# Designing a nanobody against 3-oxoacyl-[acyl-carrier-protein] reductase

The target, 3-oxoacyl-[acyl-carrier-protein] reductase from Dikarya: MGDYALPLSGKVAVVTGGSRSIGEAIAMELARRGATVVITHVSARSEAHVKEICARIEALPHKPSAHSIRVDLSTLSAPEQVTSSLLEWRGKDLSIDILVNNAGVERVKGLGEISVDDYDTVFNLNVRGVILLTQALLPYLNKNGRIINIGSVGGRSAFKDLSLYCASKAALEGLTRSWAAELGGNGITVNCVAPGPVPSELLDNIPKEIVEMQKTTTPLENRLGTTEEIGNIVAGLAGRDGAWITGQVISASGGWAVY

The starting binder, a nanobody numbered sequentially along its chain: DVQLVESGGGLVQPGGSLRLSCAASGFTFSIASMGWFRQAPGKEREFIGAIATSGGRTFYAVSEWGRFTISRDNSKNTLYLQMNSLRPEDTAVYYCAALEVYGDDVSHDKLYWGQGTLVTVSS

This is the structural model for those sequences.
Amino acid sequence: MGDYALPLSGKVAVVTGGSRSIGEAIAMELARRGATVVITHVSARSEAHVKEICARIEALPHKPSAHSIRVDLSTLSAPEQVTSSLLEWRGKDLSIDILVNNAGVERVKGLGEISVDDYDTVFNLNVRGVILLTQALLPYLNKNGRIINIGSVGGRSAFKDLSLYCASKAALEGLTRSWAAELGGNGITVNCVAPGPVPSELLDNIPKEIVEMQKTTTPLENRLGTTEEIGNIVAGLAGRDGAWITGQVISASGGWAVY
Amino acid sequence: DVQLVESGGGLVQPGGSLRLSCAASGFTFSIASMGWFRQAPGKEREFIGAIATSGGRTFYAVSEWGRFTISRDNSKNTLYLQMNSLRPEDTAVYYCAALEVYGDDVSHDKLYWGQGTLVTVSS
Repeated sequence: MGDYALPLSGKVAVVTGGSRSIGEAIAMELARRGATVVITHVSARSEAHVKEICARIEALPHKPSAHSIRVDLSTLSAPEQVTSSLLEWRGKDLSIDILVNNAGVERVKGLGEISVDDYDTVFNLNVRGVILLTQALLPYLNKNGRIINIGSVGGRSAFKDLSLYCASKAALEGLTRSWAAELGGNGITVNCVAPGPVPSELLDNIPKEIVEMQKTTTPLENRLGTTEEIGNIVAGLAGRDGAWITGQVISASGGWAVY
Repeated sequence: DVQLVESGGGLVQPGGSLRLSCAASGFTFSIASMGWFRQAPGKEREFIGAIATSGGRTFYAVSEWGRFTISRDNSKNTLYLQMNSLRPEDTAVYYCAALEVYGDDVSHDKLYWGQGTLVTVSS
């Protein structure tokens, strides 16, 4: 333990939306680097899979702790639910080093078809939920902590029929800049990682012709990125190597989008 | 109402050249990746190559060896395939395709097809 530094040893990380895809990969990589990891998820259906993720984390050679919280982050009561669960789990010694705001949702609706319910669905989770949770956890965030908002290349690119999603991810970029300015005095960095296209399901389930066409959209190696690659980038920012990067939007897209 | 209309096919002798065009409408051409496929009689549809939205970056199936060149003209909403040194084996229906990207998850992307243009390479 003392002779090899797990770079996140002793750190506590909260990863929202950690039950699949990018969120799961982020949680796994933070744990591999030594962090204690808390995962949020929203559905009863994902409960068994989240427990398996936590068990895999706890089985790593260095035996990091894992905890899960089932919560709908789009609700006004969610920040208290998360805070209460964390305090029940850790007691008065609760402290957080890394907050990854990854939970998000999209709605496919063309302009002219957008309802107030569509707006609420996307913005209550992707923007308001991020604000309220981050604010509720701020008293527990350690000096030199990390806030990492998971954006999207869609925050600066056009995705037809995804204007609410794109707007919500652009809003995260603005929050990132403002929070970096506010929190830097305590050594806290705030950054946005904007992933490019990654598959959320097995490539065999995606039409081969779509996969072939995607080879031209990503300059790096003419391929799609992986959730593991996003996890590695987030984990790197969470550690000491990220200490002088704040207020930034980092396109994690293999060159699909450049900023 | 996405429409892709291929043209320029026809009968050509071995060793000859053809330039295929694909006129596109009903979507924002300049932000779509475009590509060419072909299907010979009795065979599966085969990827030829694709060209990115901007900068003209192209990717070709290995077997084409630089005989084929893909280009696009965003001001005319038109995709091109220049085919040189044609062989009887190049006889196929040639299809234009457009990839519409619908977010970070590629499983949501849509691929649109033209009706095809026949190229026959024959003595």

All structures and binding outcomes here come from computation rather than experiment.

## V106A+H108R+D109Y

In the binder's CDR3, V106 rests against target P199, Q214 and L224, H108 hydrogen-bonds to target E106, and D109 contacts target I210 and Q214. If these substitutions were made, would binding suffer?

No, predicted binding improves, and this variant becomes the working design. A106 retains target L224, R108 forms a salt bridge with target E106, and Y109 lies against target P197 and Q214. Charge pairing and aromatic packing may both help, but their effects are not separated.

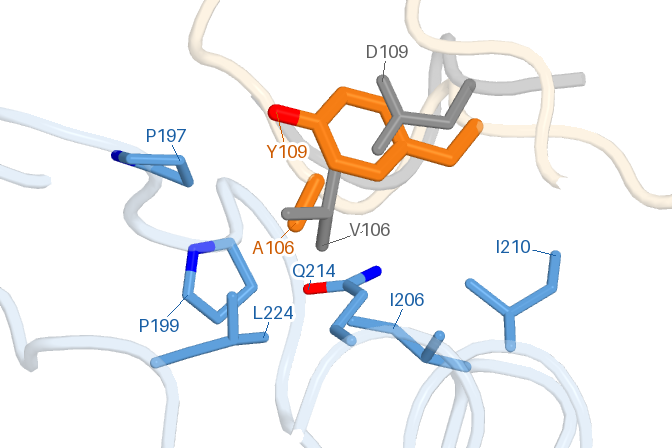
V106A and D109Y near target P197, Q214 and L224, with old side chains gray, new ones orange and target residues blue. Dashes in these pictures mark polar contacts in a single prediction; some don't hold up in repeat predictions, and the text doesn't count them.

## G55D

Binder G55, in CDR2, makes no lasting target contact. How does G55D change binding?

It boosts predicted binding and joins the working design. D55 also lacks a steady partner, and contacts elsewhere are both gained and lost, leaving the improvement unexplained.

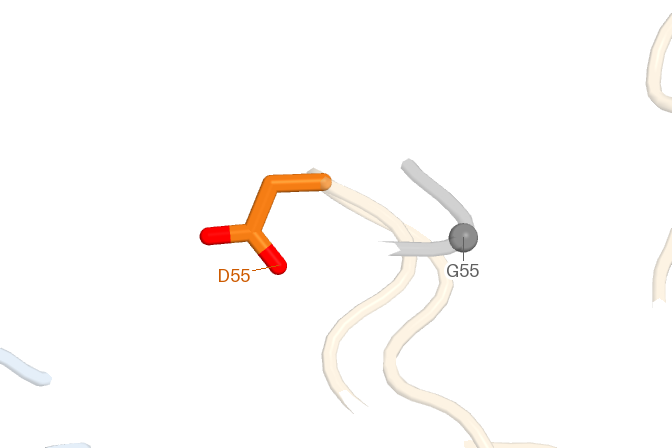
G55D, with the old binder overlaid on the new pose and no target residue close enough to draw.

## R108H

Binder R108 pairs with target E106. Is restoring histidine a neutral change?

Yes, predicted binding is about the same, and the working design keeps R108. H108 has no stable target contact, suggesting that the salt bridge is dispensable.

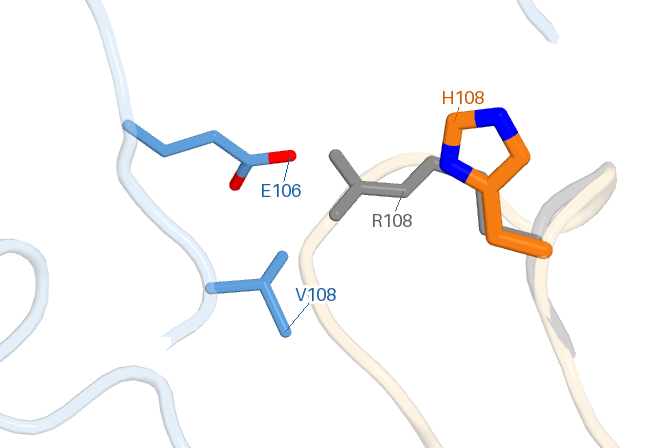
R108H beside target E106 and V108.

## S30W+M34Y+T53V+S54R

In the binder's CDR1, S30 grazes target A158 and K160, and M34 grazes target M213. In CDR2, T53 and S54 lack steady contacts. Would replacing all four hurt binding?

No, modelled binding improves, and all four enter the working design. W30 covers target A158, F159 and K160, while R54 hydrogen-bonds to the backbone of target G255 and W256. Y34 and V53 gain no contacts, so the longer reach of W30 and R54 is the likelier explanation.

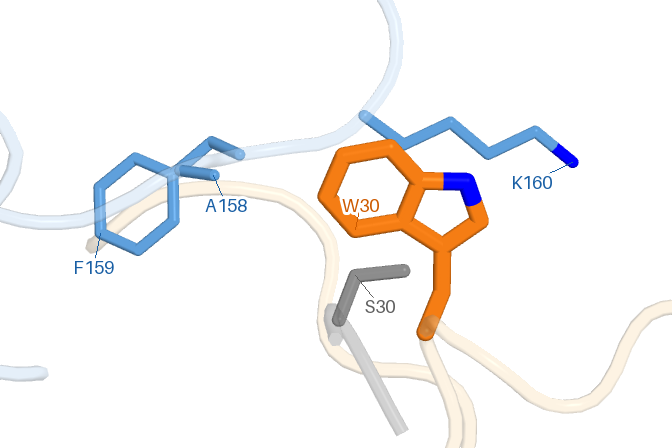
S30W beside target A158, F159 and K160.

## Y109N

Binder Y109 lies against target P197 and Q214. What does asparagine here do to binding?

It erodes predicted binding, so Y109 stays. N109 only brushes target I210 and Q214, and its small amide probably cannot replace the ring's broad packing surface.

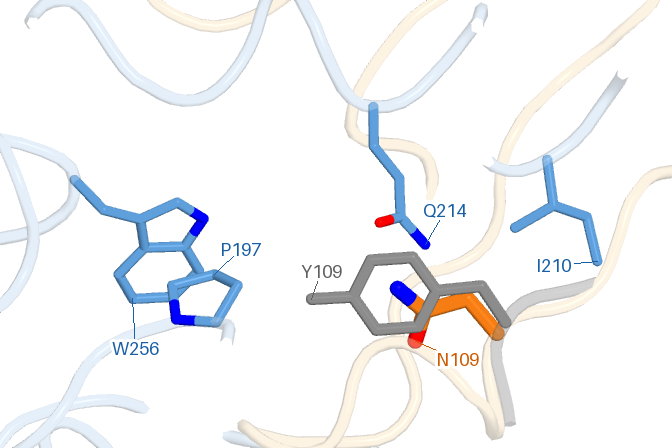
Y109N among target P197, I210, Q214 and W256.

## L99N+E100D+Y102V

In CDR3, L99 contacts target M213 and Q214, while E100 forms a salt bridge with target K160 and Y102 leans on that lysine. Are these substitutions neutral?

No, they are predicted to be detrimental and are dropped. D100 keeps the salt bridge, but N99 loses target Q214 and V102 scarcely reaches the target. Reduced packing may outweigh a new hydrogen bond from binder Y112 to target K160.

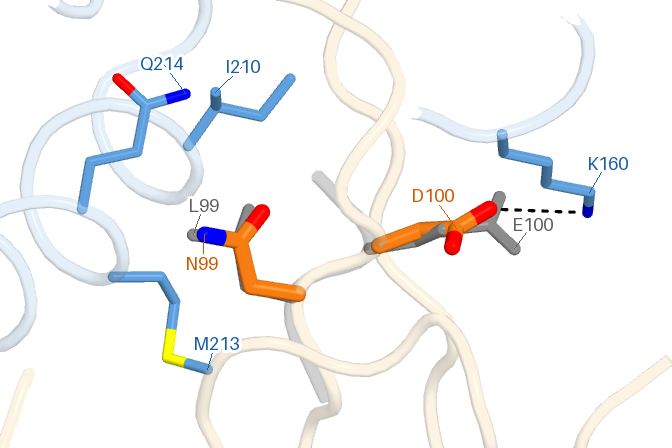
L99N and E100D near target K160, M213 and Q214.

## A52T+R57S+E100D+D105R

Binder A52 and R57 meet target T216, with R57 also touching target P219. Binder E100 pairs with target K160, and D105 hydrogen-bonds to target S200. If all four were changed, would binding suffer?

Yes, predicted binding suffers greatly, and the working design stands. No reliable pose emerges, so contacts cannot explain the loss. One possibility is that arginine at 105 cannot accept hydrogen bonds as aspartate does.

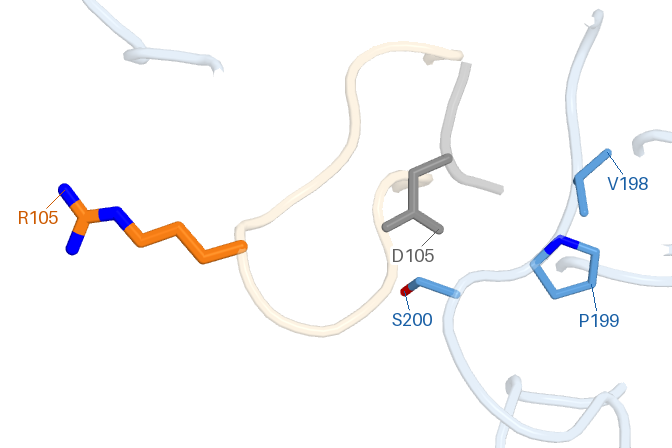
D105R, with the variant overlaid on the earlier design's pose, near target V198, P199 and S200.

## W30S+A106V+R108H

Binder W30 spans target A158 to K160, A106 touches target L224, and R108 pairs with target E106. How does restoring these three starting residues change binding?

It weakens computed binding, and the variant is set aside. S30 retains only target K160, V106 adds target P199, and H108 hardly meets target E106. Since R108H alone is neutral in an earlier design, the lost tryptophan or bulkier valine seems more likely responsible.

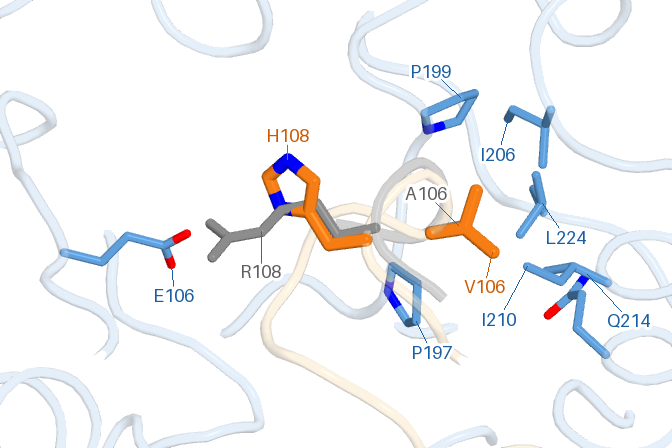
A106V and R108H near target E106, P199 and L224.

## S33G+A97V+S107I

Binder S33 hydrogen-bonds to the backbone of target M213, a residue that binder A97 also touches. Binder S107 hydrogen-bonds to target S200 and contacts target E201 and I206. Is this combination neutral?

No, it is predicted to be highly detrimental and is discarded. V97 still meets target M213, but G33 and I107 make only glancing contacts. Losing both serine hydroxyls, and their hydrogen bonds, is a plausible cause.

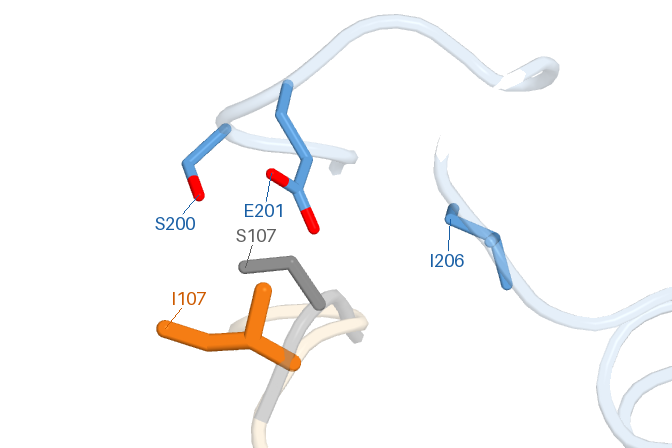
S107I beside target S200, E201 and I206.

## G35E

Binder G35, in CDR1, lightly touches target M213. With glutamate here, would binding suffer?

Yes, predicted binding falls sharply, so G35 remains. The variant has no dependable pose. There may be too little room for a long, charged side chain beside the target's nonpolar methionine.

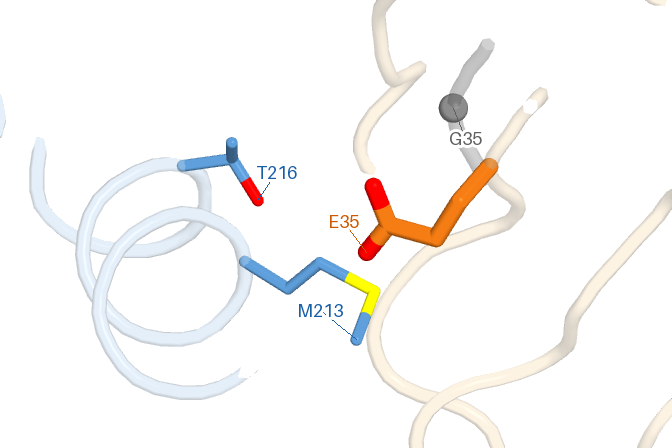
G35E near target M213 and T216.

## S33D

Binder S33 hydrogen-bonds to the target backbone at M213. How does aspartate change binding?

It severely erodes modelled binding, and S33 is kept. D33 merely skims target M213 and T217, while binder W30 and Y102 lose contacts. Serine probably donates a hydrogen bond to a backbone carbonyl, which neither charged aspartate nor glycine can do through a side chain.

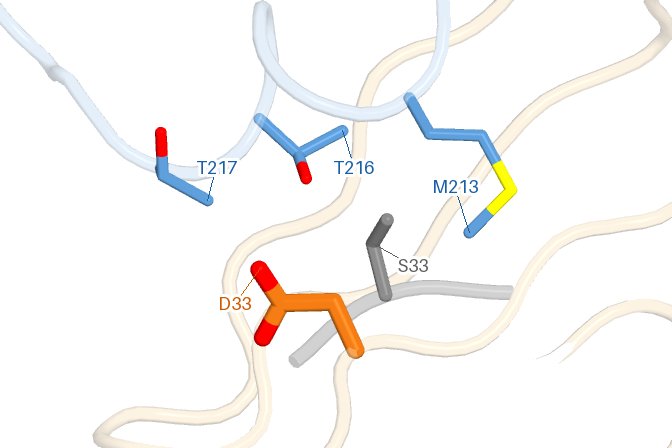
S33D near target M213, T216 and T217.

## E100W

Binder E100 forms a salt bridge with target K160. Is tryptophan a neutral replacement?

No, it is detrimental to predicted binding, so E100 stays. W100 rests against the lysine, but packing apparently does not compensate for the lost charge pair.

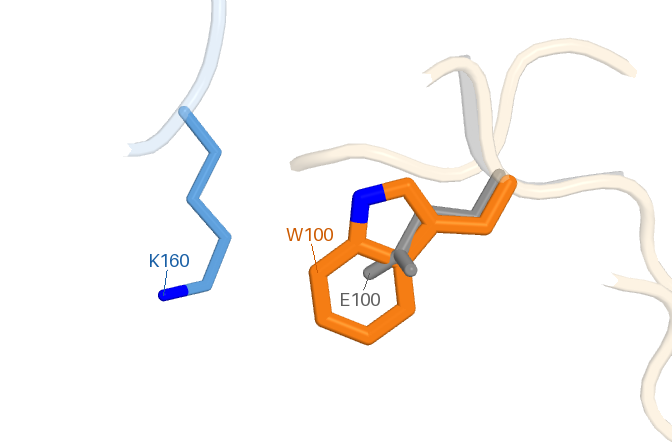
E100W beside target K160.

## W30S+R54S+Y109N

Binder W30 covers target A158 to K160, R54 bonds to target G255 and W256, and Y109 meets target P197 and Q214. If all three were shortened, would binding suffer?

Yes, predicted binding drops steeply, and the working design is unchanged. S30 and N109 make faint contacts, and S54 has no steady partner. The loss exceeds that of Y109N alone, suggesting that W30, R54 or both contribute.

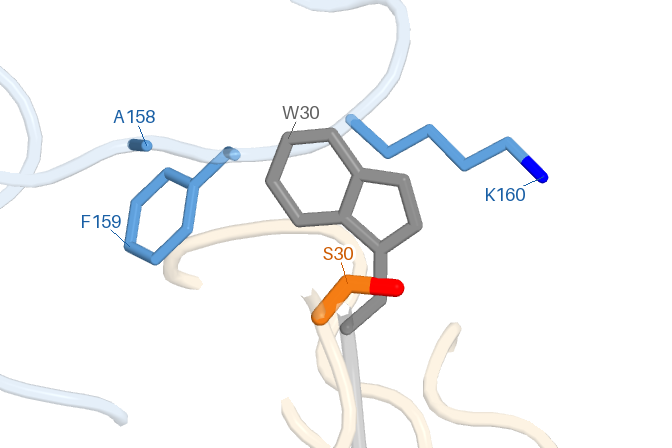
W30S beside target A158, F159 and K160.

## S33G+G35D+G103S

Binder S33 bonds to target M213, G35 grazes that residue, and G103 brushes target F159 and L162. What do these substitutions do to binding?

They greatly weaken predicted binding and are not adopted. With no trustworthy pose, the cause is uncertain, although removing the hydroxyl at 33 and placing an acid at 35 both echo earlier losses.

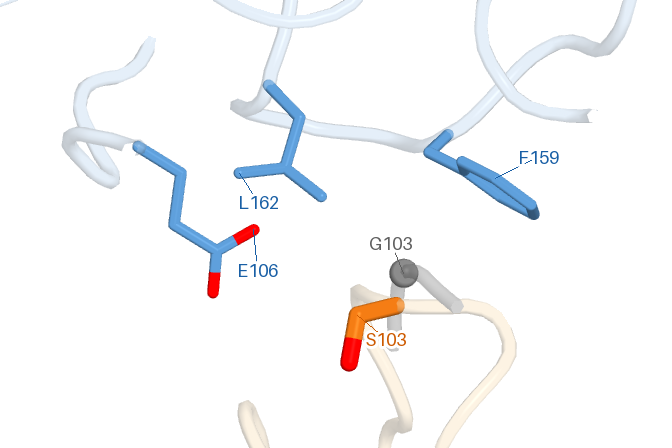
G103S near target E106, F159 and L162.

## R54I+R57W+T58Y+L111K

Binder R54 bonds to the target backbone at G255 and W256, and R57 does so at target T216, which T58 grazes. Binder L111 lies against target E209, I210 and M213. Is changing all four neutral?

No, it is predicted to be strongly detrimental, and none is kept. I54 meets target T217 and W256, W57 meets target V258, and Y58 has no steady contact. K111 gains a salt bridge with target E209 but loses target M213. The new contacts may fail to replace the arginines' hydrogen bonds and the leucine's nonpolar packing.

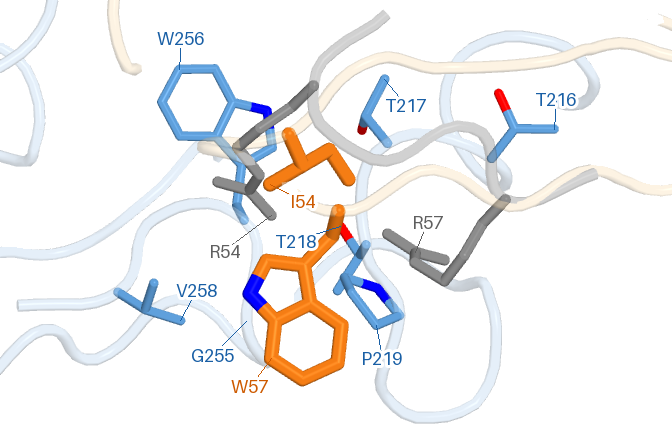
R54I and R57W, with the old binder overlaid on the new pose, near target T216, P219, W256 and V258.

## The final design

The best design overall carries S30W+M34Y+T53V+S54R+G55D+V106A+H108R+D109Y. Its predicted binding is far better than the starting binder's, and its interface is modelled with moderate confidence.

Final sequence: DVQLVESGGGLVQPGGSLRLSCAASGFTFWIASYGWFRQAPGKEREFIGAIAVRDGRTFYAVSEWGRFTISRDNSKNTLYLQMNSLRPEDTAVYYCAALEVYGDDASRYKLYWGQGTLVTVSS

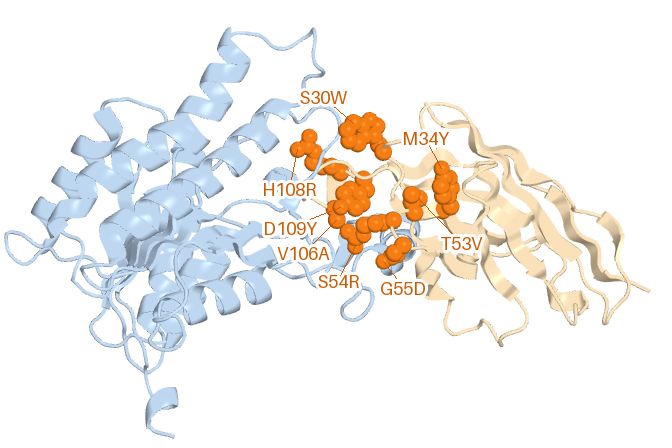
The final complex, with the target pale blue, the binder pale orange and substituted side chains as orange spheres.

## What this target wants from a binder

Single substitutions give the clearest guidance. The predictions favor a small hydrogen-bond donor at binder 33 and glycine at 35, both beside target M213, an acid at 100 for target K160, and an aromatic ring at 109 against target P197 and Q214. They also favor binder D55, for unclear reasons, and accept arginine or histidine at 108.

Combined substitutions suggest, less firmly, a large aromatic at binder 30, arginines at 54 and 57 to reach the target backbone, packing from L99, Y102 and L111, and small polar residues at 105 and 107 for target S200. Binder D104 hydrogen-bonds to target S152 and Y165, and framework aromatics line the target helix around E209 to K215, but these positions are untested.

The predictions disfavor acids at binder 33 or 35, trading the charge at 100 for bulk, and shrinking the ring at 109 to a small amide.